Side-chain swaps in an antibody Fv against a Curtobacterium HIRAN domain-containing protein

Target: MHDQALWFEEETTGQLVNVANGKLRSLGLWTGQLRGTEYLALIIKHADLSPGAALSLVREPDNEADPYAVCVHADAGPVGYVNKRMARPLAKELDAGVSLRAVSLGGRRWMAADPDVVAWLLGRRT

Starting Fv, numbered sequentially along each chain: VH: QVQLQESGPGLVKPSQTLSLTCSFSGFSIDTSRSGPGWIRQPSGKGLEWLAHILWDDQSRYNPSLKSRLTISKDTSKNQVSLKITSVTAADTAVYFCARILVEEGSFSDWGQGTLVTVSS VL: DIQMTQSTSSLSASVGDRVTITCRASQDISDELSWYQQKPGKAVKLLIYYADDLKSGVPSRFSGSGSGTDYTLTISSLQQEDFATYFCLQNYGGTYTFGQGTKLEIK

The two are predicted to dock like this:
């Protein structure tokens, strides 16, 4: 667990949310860095991962590494995985049908939240 | 259960080509977002990555050895092979096959290794 | 080329001890670091990936930490079966470099 809160401040809102993942999740925010990207380079080369670009959170219950795996897709296909510690609680919310909107924060960084929260955040990023 | 089994010649003479095969069971080497690879360990020394080949046939090689290495897979036999040309005593090592799972970004499962000795 | 240094080649400890093993990269590797356990005659086992994610089936006494250039594997309460050599691995930028290994011996 490293630097996610600091990067979120710089990339999305401009406000400091100096929190561990738990405090961001109490605000309804999920964020992190994509894992496995070094093996997905051809897909990523053709993906739109600019800040605000749309992403999808895709459950992989049959993934041999982790039944809680959450794969992140761009339009071009899979671009990475949610880290393991975040994937477990996120998978439970997705399996329960919670509505989340995911977007790129640029590079390997991503976020997800309630669709209205994401729309509000994107409206503030000039 | 995923099992990996290396097979090699045991003894190879200098200047010849070393050929290794890894057989997989319980796992298809074409499984999406995965791929087999090779690592070696000279006696009493550290581990050295050699090569891997992913499900989409992209391969990568250790740059210091690339001119001498060829990795290939045979999907019908569920096997991966490594060839090392022009061997010397420095190529004496235990050779491991392993598989990468992209979600773990690492060599997730390993075989037990096979010793190859390069000697006249 | 990225070098990985495990400055301690051998470490002695007793069952029940907290043990730390360190690994330093020659440049920032952005948490693209894993830890492996090697025992003679056994397949090498992945313990930790992406610096701090525990592989399924690995006991929770193992943990990873660190960032940038400095990374640590911790065994919170050493068990008899934990005698082994431990290696770090970086995979930043499409190449792989292992540390030299740290042999953990019982006192």
């Amino acid at each position: 667990m490293h630097d996610q809160a600091l990067w979120f401040e710089e990339e999305t809102t401009g406000q400091l949310v100096n929190v561990a993942n738990g405090k961001l999740r109490s605000l309804g925010l999920w964020t992190g860095q994509l894992r496995g990207t070094e093996y997905l380079a051809l897909i990523i080369k053709h993906a739109d991962l600019s800040p605000g670009a749309a992403l999808s959170l895709v459950r992989e219950p049959d993934n041999e590494a982790d039944p809680y795996a959450v794969c992140v897709h761009a339009d071009a296909g899979p671009v990475g995985y949610v880290n393991k510690r975040m994937a477990r609680p996120l998978a439970k919310e997705l399996d329960a049908g919670v509505s989340l909107r995911a977007v790129s924060l640029g590079g390997r960084r991503w976020m997800a939240a309630d669709p209205d929260v994401v729309a509000w955040l994107l409206g503030r990023r000039t | 259960q995923v099992q990996l089994q290396e097979s090699g010649p045991g003894l190879v003479k200098p200047s010849q080509t070393l050929s290794l095969t890894c057989s997989f069971s319980g796992f298809s080497i074409d499984t999406s977002r995965s791929g087999p690879g090779w690592i070696r360990q000279p006696s009493g020394k550290g581990l050295e990555w050699l090569a891997h080949i992913l499900w989409d046939d992209q391969s990568r090689y250790n740059p210091s050895l690339k001119s001498r290495l060829t990795i290939s897979k045979d999907t019908s036999k569920n096997q991966v092979s490594l060839k090392i040309t022009s061997v010397t005593a420095a190529d004496t090592a235990v050779y491991f096959c392993a598989r990468i799972l992209v979600e773990e970004g690492s060599f997730s499962d390993w075989g037990q290794g096979t010793l190859v000795t390069v000697s006249s | 080329d990225i070098q990985m240094t495990q400055s301690t080649s051998s470490l002695s400890a007793s069952v029940g001890d907290r043990v730390t093993i360190t690994c330093r990269a020659s440049q920032d590797i952005s948490d693209e670091l894993s830890w492996y356990q090697q025992k003679p005659g056994k397949a090498v086992k992945l313990l930790i990936y992406y610096a701090d994610d525990l592989k399924s089936g690995v006991p929770s006494r193992f943990s990873g930490s660190g960032s940038g250039t400095d990374y640590t594997l911790t065994i919170s309460s050493l068990q008899q079966e934990d005698f082994a050599t431990y290696f770090c691995l970086q995979n930043y930028g499409g190449t792989y470099t292992f540390g030299q290994g740290t042999k953990l011996e019982i006192k």

All structures and binding effects here are predictions from computer-modelled interfaces, not measurements.

Q: VH Arg33, in CDR-H1, rests against target Leu40, Pro78 and Tyr81, hydrogen-bonds to Tyr81 and forms a salt bridge with Glu60. Is VH p.Arg33Thr a gain-of-affinity swap?

A: No, predicted affinity drops sharply. The mutant yields no reliable bound structure, so its contacts are unknown. Threonine presumably lacks the reach and charge this site needs.

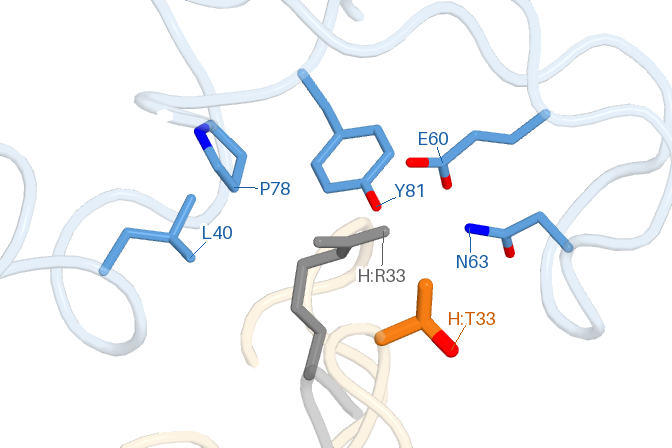
VH p.Arg33Thr with target Leu40, Glu60, Pro78 and Tyr81, showing the old side chain in gray, the new in orange and the target in blue. Each close-up shows one of several predicted models, with close polar atoms joined by dashes; a bond that most other predictions lack is treated as absent in the text.

Q: The backbone of VH Gly105, in CDR-H3, hydrogen-bonds to target Tyr39. How does VH p.Gly105Pro compare with the incumbent, the best design so far?

A: It is predicted to fall short. Proline touches Tyr39, but the hydrogen bond disappears, as does one between VL Asp52 and target Arg85. Proline's rigid ring and missing amide hydrogen probably suit this backbone contact poorly.

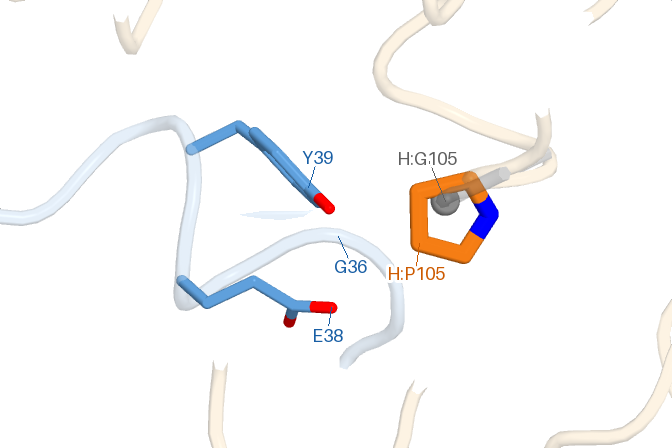
VH p.Gly105Pro with target Gly36, Glu38 and Tyr39.

Q: VL Asp31, in CDR-L1, has no lasting contact with the target. How does VL p.Asp31Ala change binding?

A: It leaves predicted binding about as is. Alanine makes no lasting contact either, so this position seems peripheral. The incumbent stays.

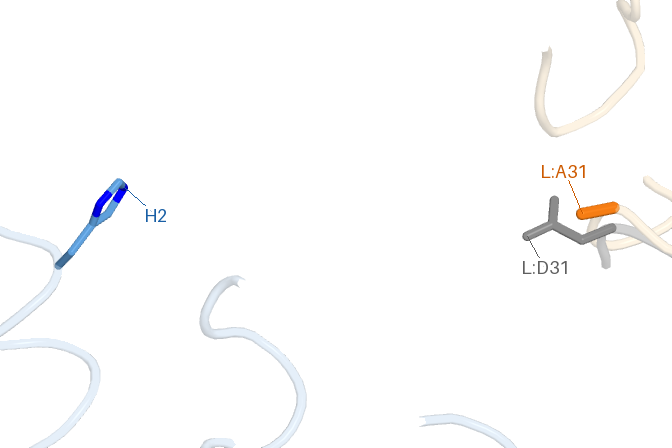
VL p.Asp31Ala with target His2.

Q: VH Gly105 still holds target Tyr39 through its backbone. Does binding survive VH p.Gly105Arg intact?

A: No, it is predicted to weaken severely, and the complex cannot be modelled with confidence. Together with the proline mutant, this suggests that the loop needs glycine's small size or backbone freedom.

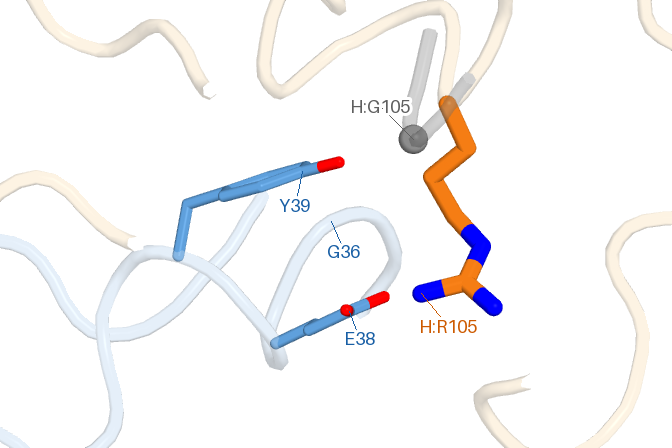
VH p.Gly105Arg with target Gly36, Glu38 and Tyr39.

Q: VL Tyr50, in CDR-L2, lies against target Arg35 and hydrogen-bonds to the Gly36 backbone. Does VL p.Tyr50Asn gain affinity?

A: No, computed affinity falls steeply. Asparagine still meets Arg35 but misses Gly36, and VH Arg33 loses its packing against target Leu40 and Tyr81. A short amide probably cannot replace both a broad ring and a far-reaching hydroxyl.

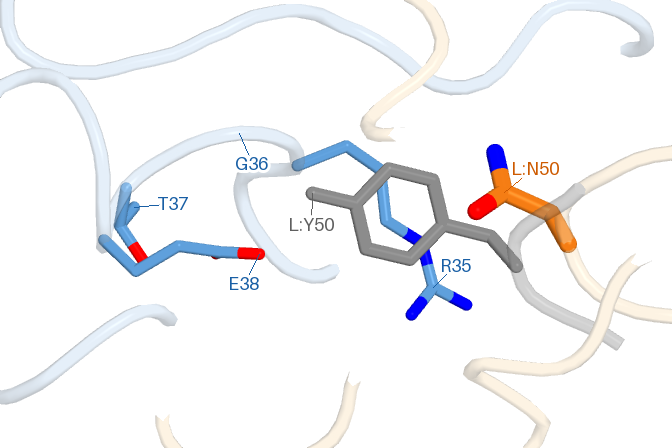
VL p.Tyr50Asn with target Arg35, Gly36, Thr37 and Glu38.

Q: VH Gly35, in CDR-H1, makes no consistent target contact. How does VH p.Gly35Thr compare with the incumbent?

A: It outperforms it in the predictions and becomes the new incumbent. Threonine packs against target Tyr39, plausibly filling space that glycine leaves empty. VH Arg33 also shifts, giving up Leu40, Pro78 and its Tyr81 hydrogen bond to pair with target Asp62 as well as Glu60. VH Trp55 now reaches target Ile43.

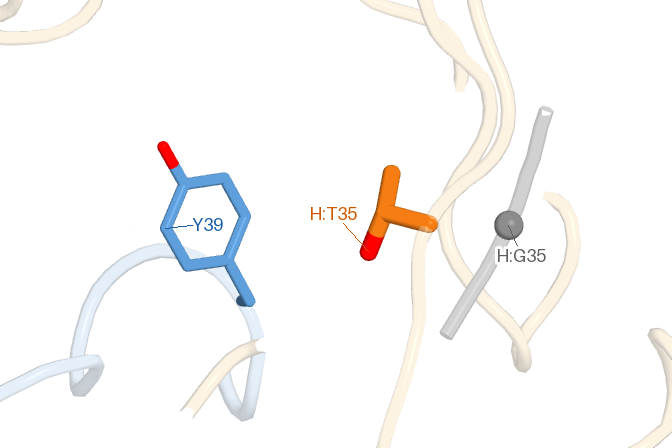
VH p.Gly35Thr with target Tyr39.

Q: VH Asp56, in CDR-H2, sits against target Leu42. What does VH p.Asp56Leu do to binding?

A: Predicted binding hardly changes. Leucine touches both Leu42 and Ile43, a seemingly good hydrophobic match, so the contacts do not explain the lack of gain. The incumbent keeps aspartate.

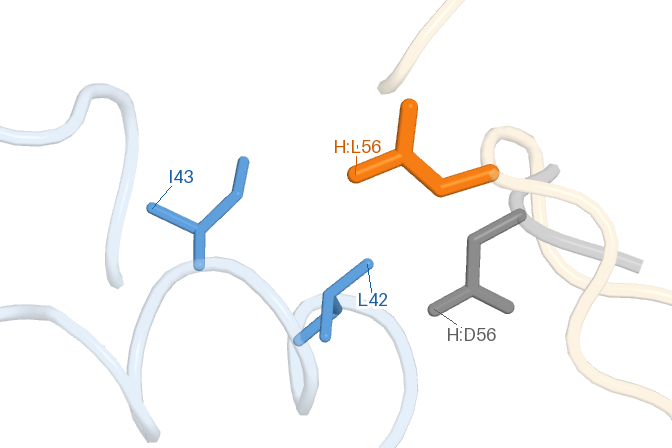
VH p.Asp56Leu with target Leu42 and Ile43.

Q: VL Asp53, in CDR-L2, forms a salt bridge with target Arg35 and leans on Lys84. Does binding come through VL p.Asp53Gly intact?

A: No, it weakens in the model. Glycine keeps neither contact, although VL Tyr49 picks up Lys84. Removing a negative charge beside these basic target residues is the likely cost.

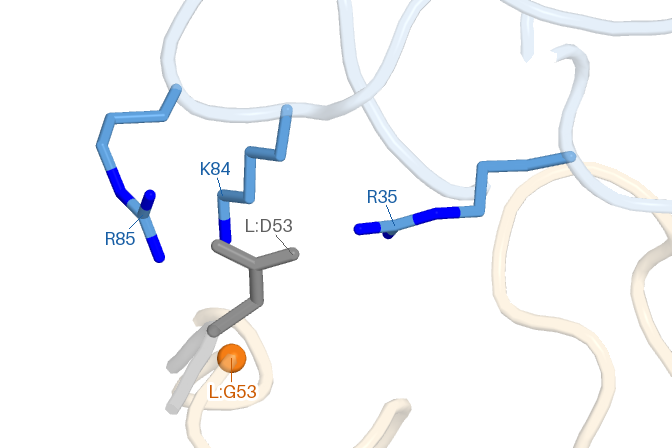
VL p.Asp53Gly with target Arg35, Lys84 and Arg85.

Q: VH Ile100, in CDR-H3, packs against target Tyr39. Does VH p.Ile100Ser raise affinity?

A: No, it lowers predicted affinity. Serine still touches Tyr39, but a small polar side chain probably covers the ring less well than isoleucine. VH Arg33 also loses its salt bridge to target Asp62.

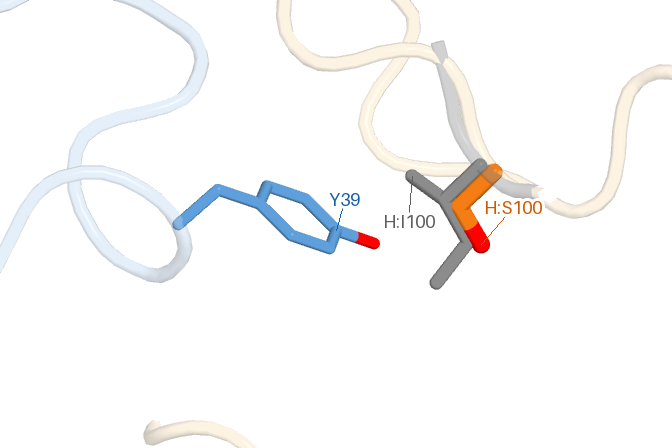
VH p.Ile100Ser with target Tyr39.

Q: VH Arg99, in CDR-H3, pairs with the charge of target Glu64. How does VH p.Arg99Tyr measure up to the incumbent?

A: It is predicted to fall far short. Tyrosine finds no stable target contact, while VH Arg33 lets go of target Asp62 and VH Thr35 of target Tyr39. The lost positive charge likely matters, and the ring may also disturb its neighbors.

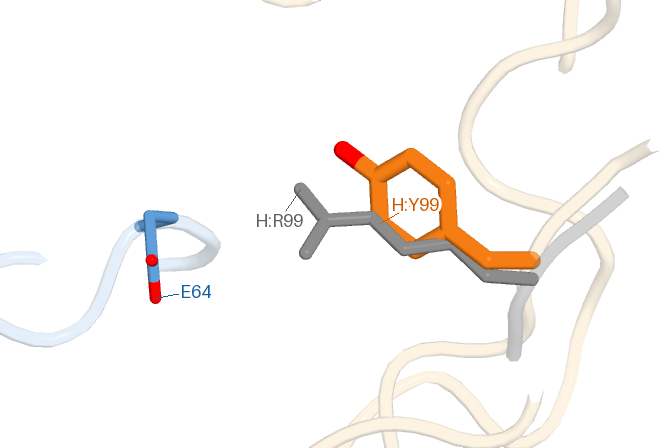
VH p.Arg99Tyr with target Glu64.

Q: With VH Thr35 in place, VH Arg33 forms salt bridges with target Glu60 and Asp62. How does VH p.Arg33Thr change binding in this setting?

A: It erodes predicted binding, though by a smaller margin than before. Threonine only grazes Glu60, Asn63 and Tyr81, and the salt bridges vanish. Again, this acidic patch appears to need a long, positive side chain.

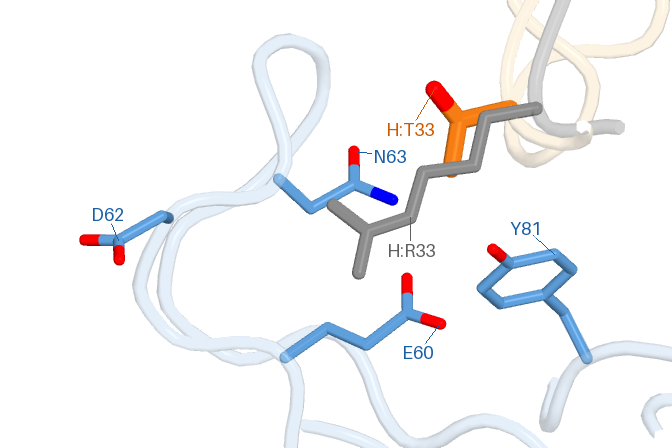
VH p.Arg33Thr with target Glu60, Asp62, Asn63 and Tyr81.

Q: In the current incumbent, VL Tyr50 still contacts target Arg35 and the Gly36 backbone. Does binding survive VL p.Tyr50Asn here?

A: No, the predicted loss is again large. Asparagine merely brushes Arg35, VL Asp53 loses its salt bridge to that arginine, and VH Thr35 parts from target Tyr39. The tyrosine ring may help hold Arg35 in position.

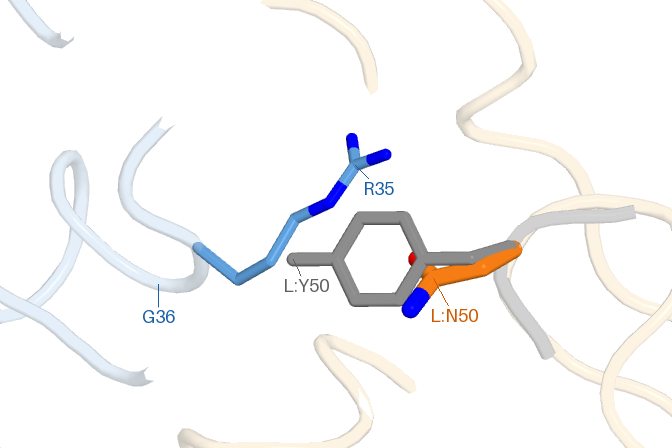
VL p.Tyr50Asn with target Arg35 and Gly36.

Q: VH Trp55, in CDR-H2, rests on target Ile43. Is VH p.Trp55Phe a gain-of-affinity swap?

A: Yes, predicted affinity improves, and this mutant takes over as incumbent. Phenylalanine has no persistent target contact here, so its own contacts do not explain the gain. VL Tyr96 gains packing against target Tyr39, so the smaller ring may let the interface settle better.

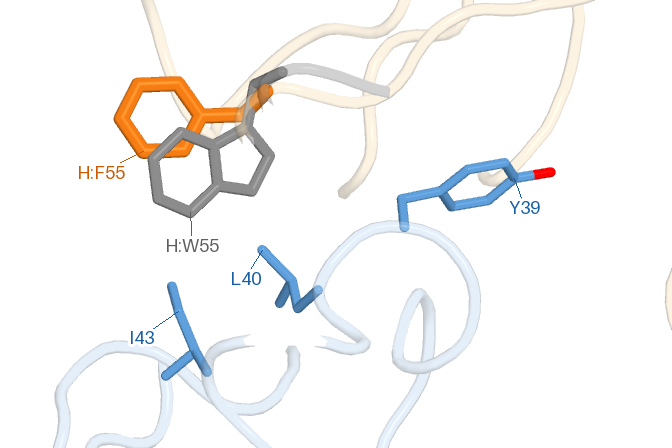
VH p.Trp55Phe with target Tyr39, Leu40 and Ile43.

Q: VH Thr35 lies against target Tyr39. How does VH p.Thr35Val compare with the incumbent?

A: It falls short in the predictions. Valine keeps the Tyr39 contact, but VH Arg33 trades target Glu60 and Asp62 for Asn63 and Glu64. Valine and threonine are nearly the same shape, so filling space seems insufficient. The hydroxyl may help organize CDR-H1, though it shows no hydrogen bond to the target.

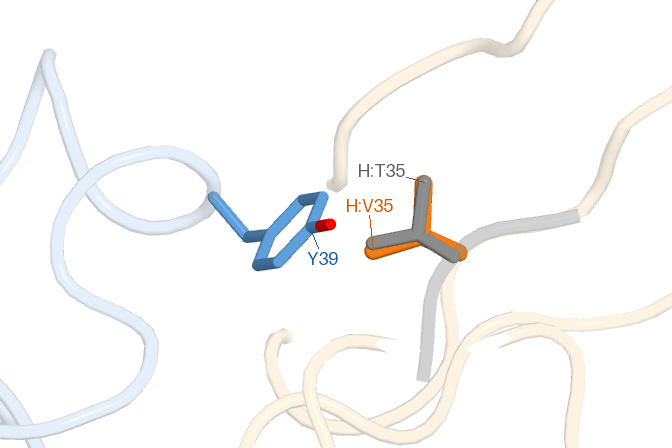
VH p.Thr35Val with target Tyr39.

Q: VH Glu103, in CDR-H3, touches target Ala65 and Tyr81 and sits near Asp66. How does VH p.Glu103Met affect binding?

A: It boosts predicted binding, making this mutant the incumbent. Methionine keeps Ala65 and Tyr81 and also packs against Asp66 and Ala69. It probably helps both by removing repulsion from Asp66 and by fitting a flexible, nonpolar chain against the alanines and the ring.

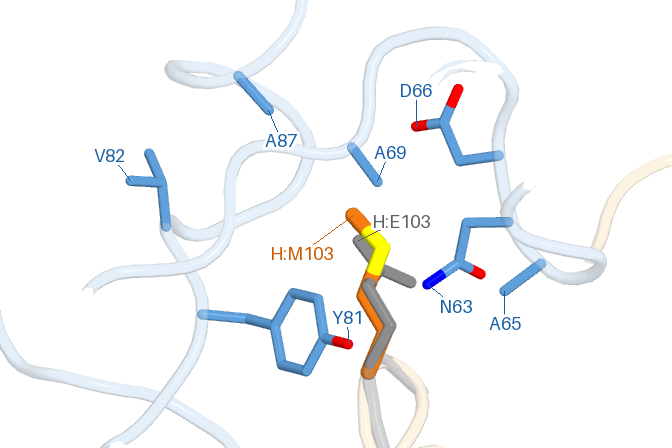
VH p.Glu103Met with target Ala65, Asp66, Ala69 and Tyr81.

Q: VH Glu104, in CDR-H3, also touches target Ala65. Does binding survive VH p.Glu104Trp intact?

A: No, it is predicted to weaken. Tryptophan keeps that contact and adds a hydrogen bond to the Ala65 backbone, so the contacts do not account for the loss. Its bulk may strain the loop.

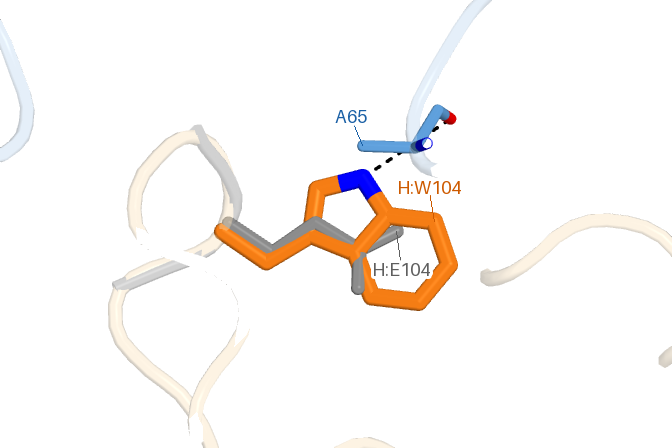
VH p.Glu104Trp with target Ala65.

The best design overall carries VH p.Gly35Thr/p.Trp55Phe/p.Glu103Met, with VL unchanged. It is predicted to bind far better than the starting Fv, through a confidently modelled interface in which VH Phe55 does touch target Ile43.

Final Fv: VH: QVQLQESGPGLVKPSQTLSLTCSFSGFSIDTSRSTPGWIRQPSGKGLEWLAHILFDDQSRYNPSLKSRLTISKDTSKNQVSLKITSVTAADTAVYFCARILVMEGSFSDWGQGTLVTVSS VL: DIQMTQSTSSLSASVGDRVTITCRASQDISDELSWYQQKPGKAVKLLIYYADDLKSGVPSRFSGSGSGTDYTLTISSLQQEDFATYFCLQNYGGTYTFGQGTKLEIK

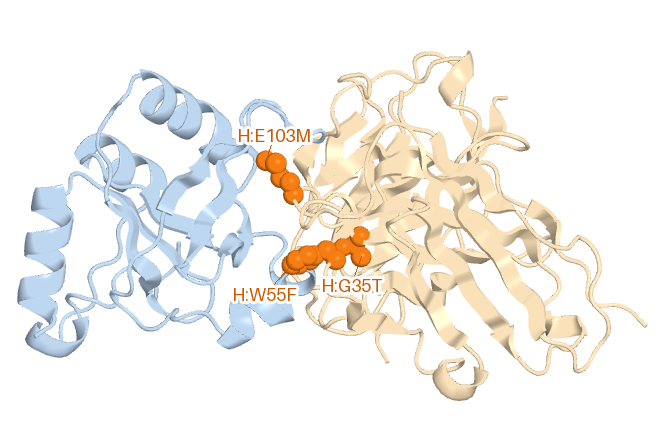
The whole final complex, with the target pale blue, the Fv pale orange and side chains that differ from the start as orange spheres.

The predictions favor a close fit around target Tyr39: threonine at VH 35, hydrophobic isoleucine at VH 100 and glycine at VH 105. VH Leu54, VH Val102, VL Asn91 and VL Tyr96 also contact this tyrosine but are untested.

They also favor complementary charges, with VH Arg33 facing target Glu60 and Asp62, VH Arg99 facing target Glu64, and VL Asp53 facing target Arg35. VL Tyr50 supplies a ring for target Arg35 and a hydrogen bond to Gly36. Methionine beats glutamate at VH 103, near target Asp66, and phenylalanine beats tryptophan at VH 55.

By the same predictions, avoid removing those paired charges, shrinking VL Tyr50 or VH Ile100, and placing valine at VH 35, tryptophan at VH 104, or proline or arginine at VH 105. VL 31 and VH 56 tolerate the swaps tried without gaining from them.